The starting design was a helical minibinder of 70 residues, directed against a PIN domain-containing protein from Betaproteobacteria.

Target sequence: MRTPATALPTVILDTNAVLDWLVFRNPEFKPIAAAIVGGDLRWIATPWMREELDQVLTRGHLDAWLHDRADIDAHWSQHCTMQQAPAPAGPPGRLRCSDPDDQPFIDLARAAGARWLISRDRAVLKLARRLREHGVAVIPPGAWRPLVEAG

Starting binder sequence: MSEEEIFEFMVKYSKQLLEVFMKMADEKDLELVRELRENLERYEKEGRYDEMSVLLGAIYKAIRKKAKEQ

Here is the predicted structure of the unmutated complex.
């Protein structure tokens, strides 16, 4: 019996994490990927985040790794729960990221109560302590571990 | 995978992605290319896994930024 998707811990992947998983197939991502595909984590994103991925896939000169765009689309449609971007509550304050392209990931993590935001990006990682105050753990892919076996 | 195998994997991917960024880079990016290359070489030589992981993220960011400009 599967845990209902809305009761699952939520994970947000920044664009680099999605590339790590679905394009470069970095083996460090295997535990997170297994948890998402196996239904133990709820991966969420907004349309803006999908559009950013599409821009990188189209213009990022990644042809050596990008043999089947349809497979990426299938993983997204099968495993990602799309949500609207949260309404702005005002300036981000202490959660302002030095790179504005990363702010949407941080905003969604806070608004959705995400358990994890997966990122290698230094600007995002600098906010880890502040995001932890909101219940969000910011970690690189290799640091993620399930605390209890899903099975 | 052992910790050493994981580190070697990250070094290989960082080098491959740096080559991608170098193909995308123009004159204004040359200082960034040099900085990324120098750090990659140093972190590989010194076996600095955490710094290499962040560097891989920086190379990804550079590719992402260039892709959005084009």
């Amino acid at each position: 019996m599967r845990t209902p998707a809305t009761a699952l811990p939520t994970v947000i992947l920044d664009t680099n994490a999605v590339l790590d998983w679905l394009v470069f197939r970095n083996p460090e991502f295997k535990p997170i990927a297994a948890a998402i595909v196996g239904g133990d984590l709820r991966w969420i994103a907004t349309p803006w985040m999908r559009e950013e991925l599409d821009q990188v896939l189209t213009r990022g000169h990644l042809d050596a790794w990008l043999h089947d765009r349809a497979d990426i689309d299938a993983h997204w449609s099968q495993h990602c729960t799309m949500q609207q971007a949260p309404a702005p509550a005002g300036p981000p304050g202490r959660l302002r990221c030095s790179d504005p392209d990363d702010q949407p990931f941080i905003d969604l993590a806070r608004a959705a109560g995400a358990r994890w935001l997966i990122s290698r990006d230094r600007a995002v990682l600098k906010l880890a302590r502040r995001l932890r105050e909101h219940g969000v753990a910011v970690i690189p892919p290799g640091a993620w571990r399930p605390l209890v076996e899903a099975g | 995978m052992s910790e050493e195998e994981i580190f070697e994997f990250m070094v290989k991917y960082s080098k491959q992605l740096l080559e991608v960024f170098m193909k995308m880079a123009d004159e204004k990016d040359l200082e960034l290319v040099r900085e990324l290359r120098e750090n990659l070489e140093r972190y590989e030589k010194e076996g600095r896994y955490d710094e290499m992981s962040v560097l891989l993220g920086a190379i990804y960011k550079a590719i992402r930024k260039k892709a959005k400009e084009q």

All structures and outcomes described here are predictions from a structural model, plausible but never verified by measurement.

The binder met the target with its first and third helices. Along helix 1, Ile6 and Phe9 lay against the target's Glu28 and Pro27, while Tyr13, Leu17 and Val20 covered a largely aromatic surface formed by the target's Phe24, His61 and Trp65. On helix 3, Ser53 and Leu56 met the target's Arg120. Farther along, Lys61, Arg64, Lys65 and Lys68 faced an acidic patch made of the target's Glu52, Asp99, Asp101, Asp102 and Asp121.

Each design carried one swap in the binder and was compared with the reference, meaning the best design up to that point. The starting design was the first reference.

Swapping leucine 40 to glycine was predicted to render the binder less potent than the reference. Neither residue at this helix 2 position made steady contact with the target, though the binder's Met24 lost its touch on the target's Gly60. Glycine favors helices poorly and has no side chain to bury, so the swap may have loosened the binder's own fold.

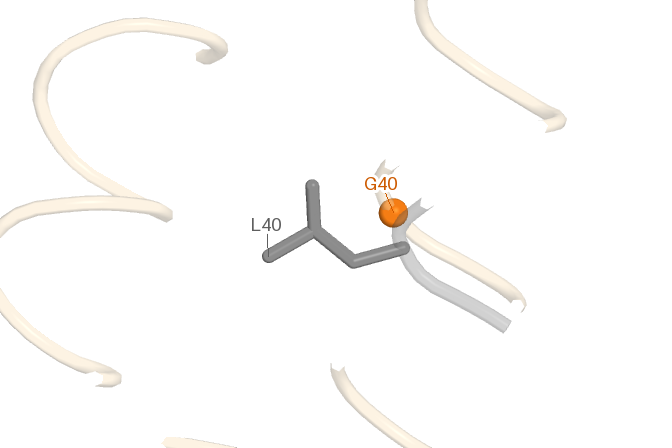
Leucine 40 to glycine, with no target residue near enough to draw; in the close-ups, old side chains are gray, new ones orange and target residues blue. Here and below, any dashes link polar atoms that lie close in one sampled model; some don't hold up in repeat predictions, and the text doesn't count them.

The computed verdict on serine 53 to lysine was greatly reduced binding. Ser53, on helix 3, had hydrogen-bonded to the target's Arg120, and with lysine the model could not place the binder reliably. A long, positive side chain beside an arginine probably brought both crowding and repulsion.

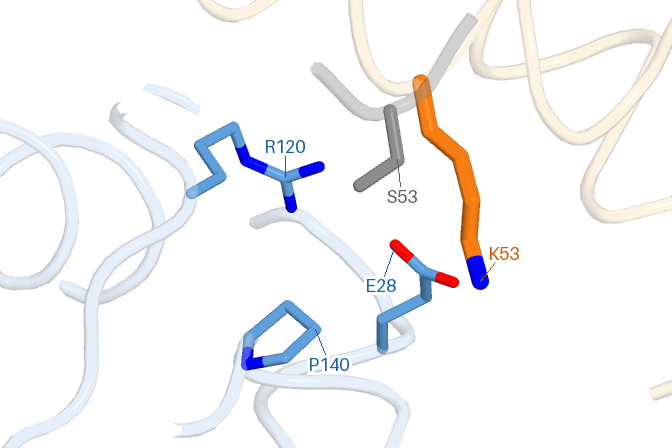
Serine 53 to lysine, with the target's Glu28, Arg120 and Pro140.

Following leucine 17 to phenylalanine, the target was expected to be bound worse than by the reference. Both side chains reached from helix 1 to the target's Phe24 and Trp65, so the contacts alone did not explain the loss. A rigid ring may simply have fitted less comfortably against these two aromatic residues.

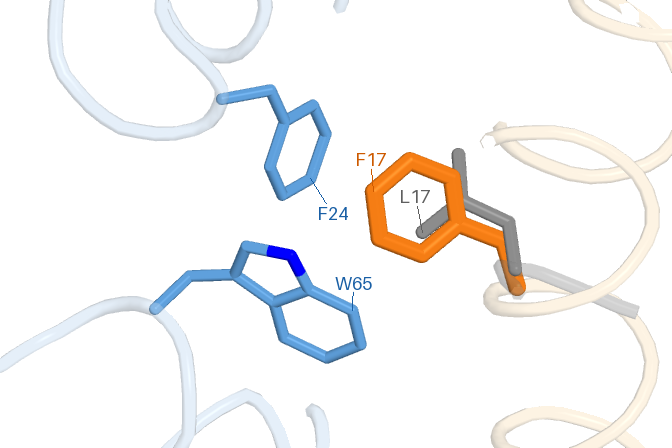
Leucine 17 to phenylalanine, with the target's Phe24 and Trp65.

With lysine 68 to glutamine, the binder gripped the target worse in the model. Lys68, near the end of helix 3, had formed salt bridges with the target's Glu52 and Asp101. The shorter, neutral glutamine only grazed these residues and the target's Gln55 and Arg59, apparently offering little in exchange.

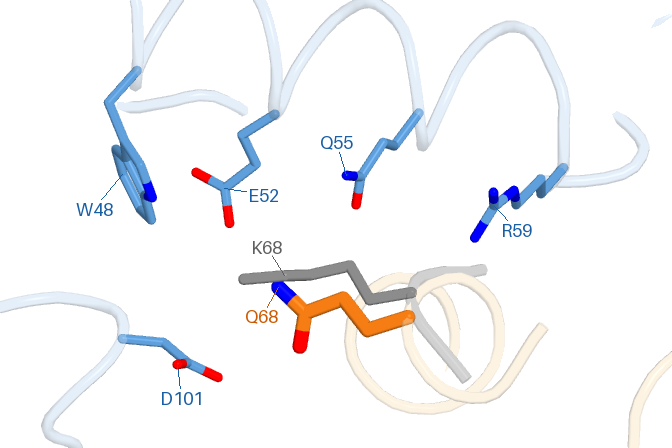
Lysine 68 to glutamine, with the target's Trp48, Glu52, Gln55, Arg59 and Asp101.

Swapping isoleucine 6 to glutamate rendered the binder far less potent in the prediction. Ile6 had rested against the target's Glu28, whereas glutamate found no steady partner. The binder's Tyr49 also lost its hydrogen bond to Glu28, and its Val20 left the target's Trp65. Repulsion between the two glutamates was a likely cause.

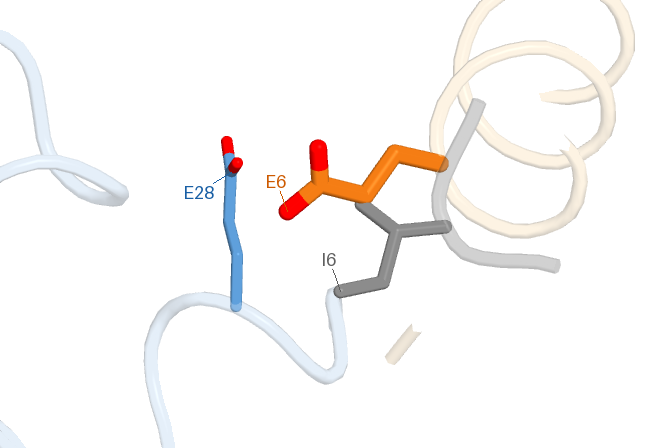
Isoleucine 6 to glutamate, with the target's Glu28.

For lysine 68 to methionine, the predicted verdict was essentially unchanged binding, and lysine was kept. Methionine gave up the salt bridges to the target's Glu52 and Asp101 and lay against its Gln55 instead. A positive charge was therefore dispensable here. Nonpolar contact may have compensated in a way that glutamine's glancing contacts had not.

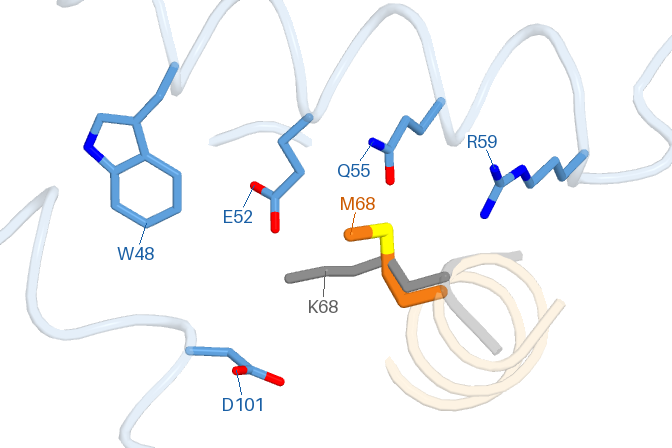
Lysine 68 to methionine, with the target's Trp48, Glu52, Gln55, Arg59 and Asp101.

After lysine 68 to tyrosine, the target was predicted to be bound far worse than by the reference. No trustworthy arrangement of the complex emerged, so there were no new contacts to compare with lysine's salt bridges. Since neutral methionine had been tolerated, the bulk and stiffness of the ring seemed a likelier cause than the missing charge.

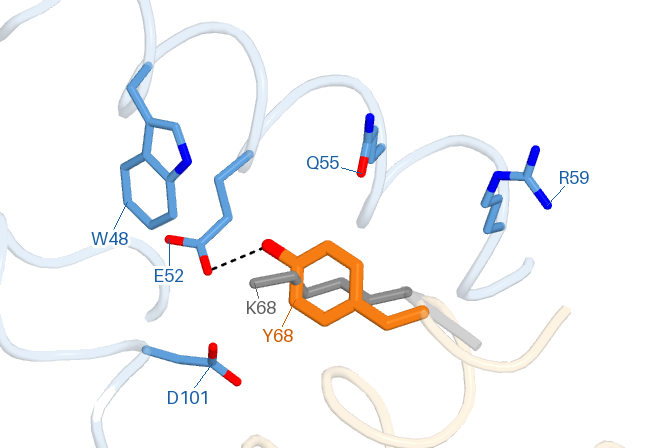
Lysine 68 to tyrosine, with the target's Trp48, Glu52, Gln55, Arg59 and Asp101.

With leucine 56 to serine, the modelled binder gripped the target better, and this design became the reference. Leu56, on helix 3, had leaned on the target's Arg120, while serine only brushed Arg120 and Asn16. Elsewhere, the binder's Tyr13 gained a hydrogen bond to the target's Asn16, and its Lys61 settled against the target's Asp121. A small polar residue may have let the helix seat more easily on this polar surface.

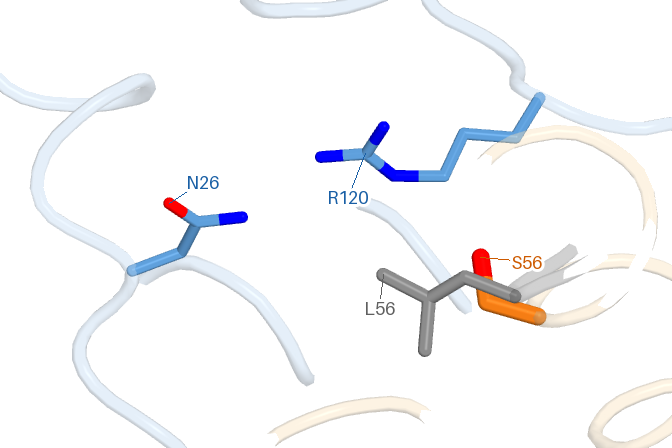
Leucine 56 to serine, with the target's Asn26 and Arg120.

On this Ser56 background, phenylalanine 9 to leucine was expected to make the binder less potent. The ring had spanned the target's Asn26 and Pro27, but leucine reached only Pro27. The binder's Ile6 and Tyr49 also stopped resting on the target's Glu28. New contacts farther away, including a hydrogen bond from the binder's Tyr60 to the target's Glu52, evidently did not make up the difference.

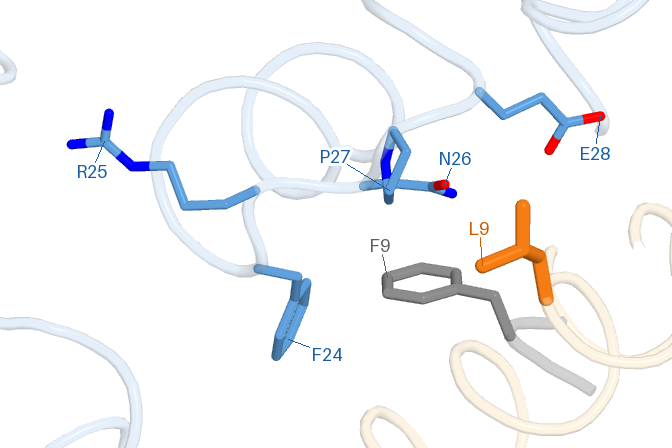
Phenylalanine 9 to leucine, with the target's Phe24, Arg25, Asn26, Pro27 and Glu28.

The model's verdict on alanine 67 to leucine was sharply reduced binding. Both residues, late in helix 3, touched the target's Val56 and Arg59 and made a backbone hydrogen bond to Arg59. However, the binder's Arg64 lost its close fit against the target's Glu52 and Val56, while contacts along helix 1 shifted. The larger side chain may have acted as a wedge where alanine had allowed a close approach.

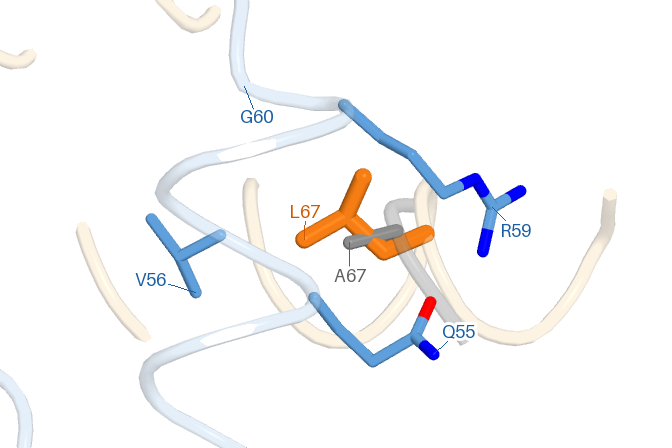
Alanine 67 to leucine, with the target's Gln55, Val56, Arg59 and Gly60.

Following tyrosine 13 to leucine, the target was predicted to be bound better, and the design carrying both Leu13 and Ser56 became the reference. Tyrosine had hydrogen-bonded to the target's Asn16 and touched its Asp20 and Phe24. Leucine gave up the polar partners and nestled against Phe24 and Trp65. The binder's Phe9 extended its reach to the target's Phe24 and Arg25, and Ser53 now bonded to the target's Arg120 through a backbone hydrogen bond. A better hydrophobic fit along helix 1 seemed to outweigh the bond lost to Asn16.

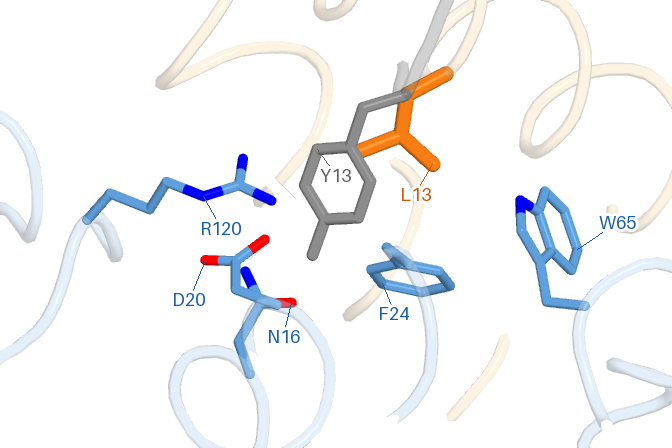
Tyrosine 13 to leucine, with the target's Asn16, Asp20, Phe24, Trp65 and Arg120.

With lysine 61 to tyrosine, the binder's predicted grip was much worse. Lys61 had reached from helix 3 to form salt bridges with the target's Asp99, Asp102 and Asp121, and with tyrosine the model settled on no dependable binding position. Clustered carboxylates favor a flexible, positive partner, and a bulky neutral ring probably failed on both charge and shape.

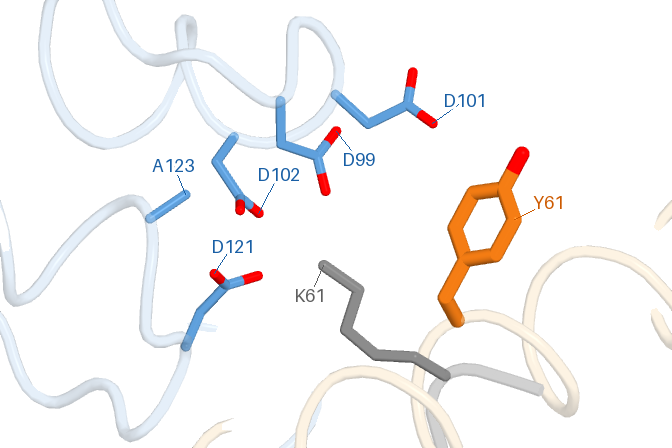
Lysine 61 to tyrosine, with the target's Asp99, Asp101, Asp102, Asp121 and Ala123.

Swapping arginine 64 to lysine left the binder about equally potent in the prediction, and arginine stayed. Arg64 had made salt bridges to the target's Glu52, Asp99 and Asp102 while lying against its Val56. Lysine retained only Glu52 and Val56, which suggested that the bridges to the aspartates added little from this position.

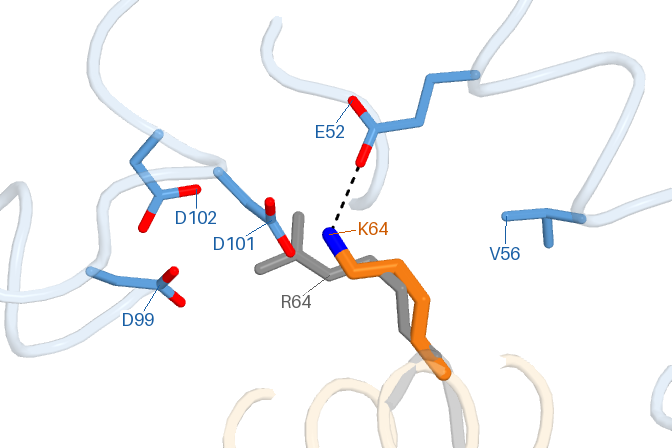
Arginine 64 to lysine, with the target's Glu52, Val56, Asp99, Asp101 and Asp102.

The computed verdict on leucine 17 to methionine was roughly unchanged binding, so leucine remained. Methionine kept the contacts with the target's Phe24 and Trp65, while the binder's Tyr60 and Gln70 picked up the target's Thr15 and Arg59, respectively. Taken with the phenylalanine design, this suggested that the site preferred a pliable, medium-sized hydrophobic side chain to a ring.

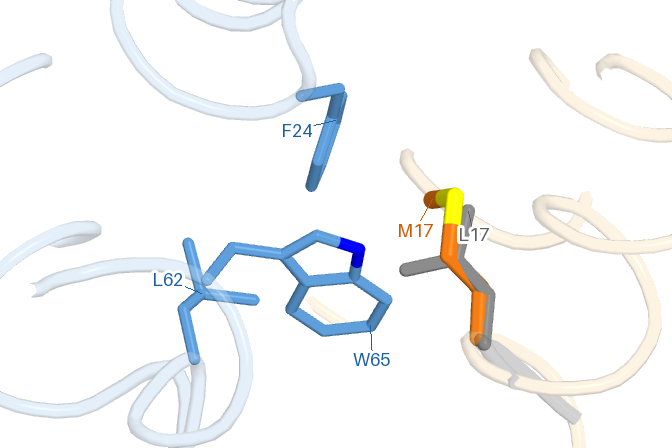
Leucine 17 to methionine, with the target's Phe24, Leu62 and Trp65.

Following leucine 13 to glutamate, the target was expected to be bound far worse than by the reference. Glutamate still touched the target's Phe24 and even formed a salt bridge with its Arg120, but it lost Trp65 and sat close to the like-charged Asp20. The binder's Phe9 let go of Phe24, and its Met10 and Ser53 lost contacts with Arg120. The new salt bridge apparently could not pay for placing a charge between an aromatic surface and another acid.

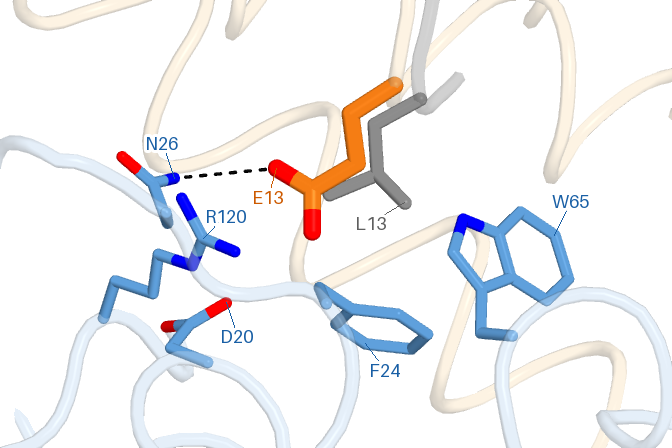
Leucine 13 to glutamate, with the target's Asp20, Phe24, Asn26, Trp65 and Arg120.

With isoleucine 6 to lysine, the binder gripped the target worse in the model. Lysine lay against the target's Glu28, as isoleucine had, but formed no salt bridge. Helix 1 gained contacts near the target's Gly60 and Leu62, yet the binder's Phe9, Met10 and Leu13 lost the target's Phe24, Arg120 and Trp65, respectively. Since both charges had fared worse here, isoleucine's nonpolar shape probably helped to position the helix.

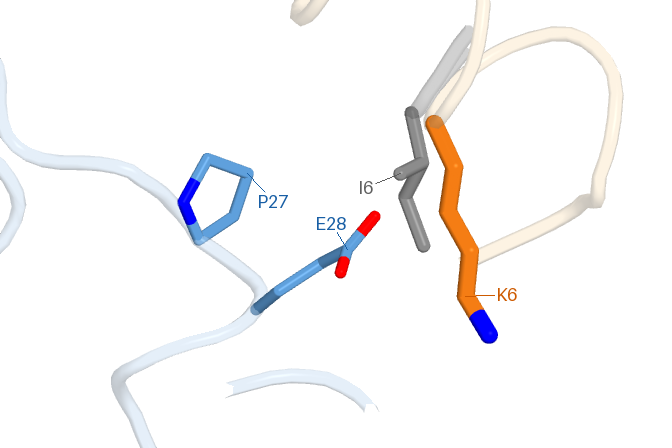
Isoleucine 6 to lysine, with the target's Pro27 and Glu28.

Swapping isoleucine 63 to asparagine was predicted to leave the binder about as potent as the reference, and it was not carried forward. In the starting design this helix 3 residue had touched the target's Gly60, but now neither side chain made steady contact. The binder's Arg64 lost its salt bridge to the target's Asp99, again with no evident cost.

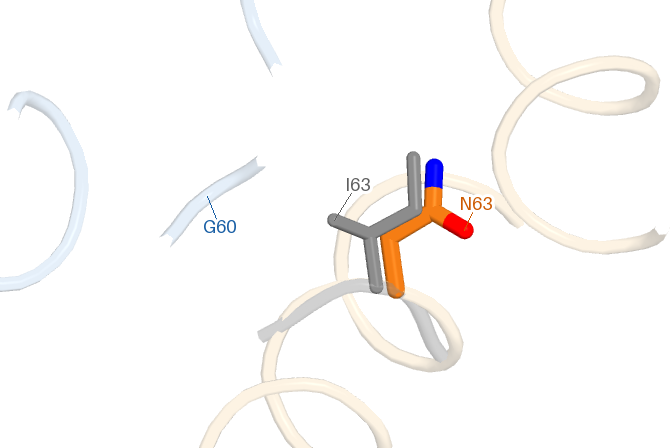
Isoleucine 63 to asparagine, with the target's Gly60.

For phenylalanine 9 to isoleucine, the predicted verdict was reduced binding. In the reference, the ring covered the target's Phe24, Arg25, Asn26 and Pro27, whereas isoleucine reached only Pro27. The binder's Leu13 and Leu17 also lost the target's Trp65, although other contacts formed along helix 1. As with leucine, a smaller aliphatic side chain seemed unable to replace the broad face of the ring.

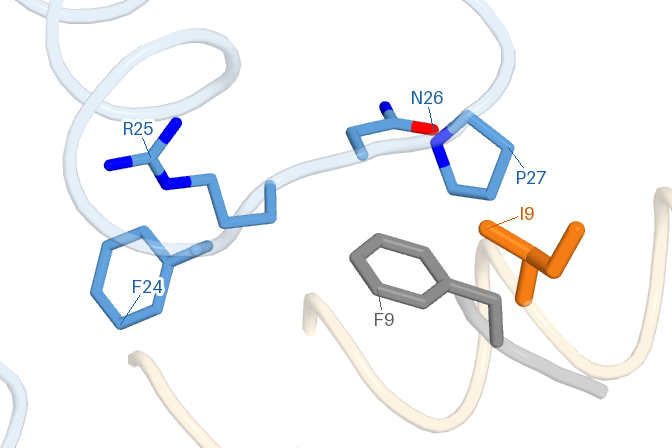
Phenylalanine 9 to isoleucine, with the target's Phe24, Arg25, Asn26 and Pro27.

The best design overall carried two swaps, leucine 56 to serine and tyrosine 13 to leucine. It was predicted to bind far better than the starting design, and its interface was modelled with confidence. In that complex, Ser56 hydrogen-bonded to the target's Arg120.

Best binder sequence: MSEEEIFEFMVKLSKQLLEVFMKMADEKDLELVRELRENLERYEKEGRYDEMSVLSGAIYKAIRKKAKEQ

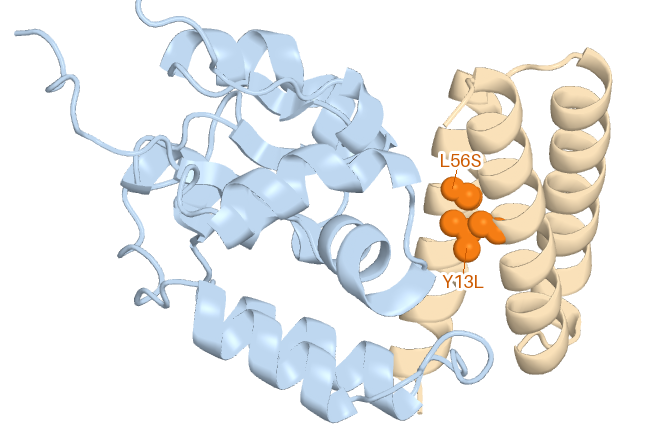
The whole final complex, with the target pale blue, the binder pale orange and the side chains that differ from the start as orange spheres.

For this target, the predictions favored a well-fitted hydrophobic face on the binder's helix 1. That meant isoleucine at position 6 beside the target's Glu28, phenylalanine at 9 across the stretch from Phe24 to Pro27, and leucine at 13 and leucine or methionine at 17 against Phe24 and Trp65. On helix 3 they favored small polar residues at 53 and 56 beside the target's Arg120, and alanine at 67 against its Val56 and Arg59. The target's acidic patch was best met with lysine at 61 and either arginine or lysine at 64, while 68 accepted lysine or methionine.

The predictions argued against charges at binder position 6, an acid at 13, lysine at 53, smaller aliphatic residues at 9 and glutamine at 68. They also disfavored aromatic rings at 13, 17, 61 and 68, leucine's bulk at 56 and 67, and glycine at 40, even though that position lay away from the interface.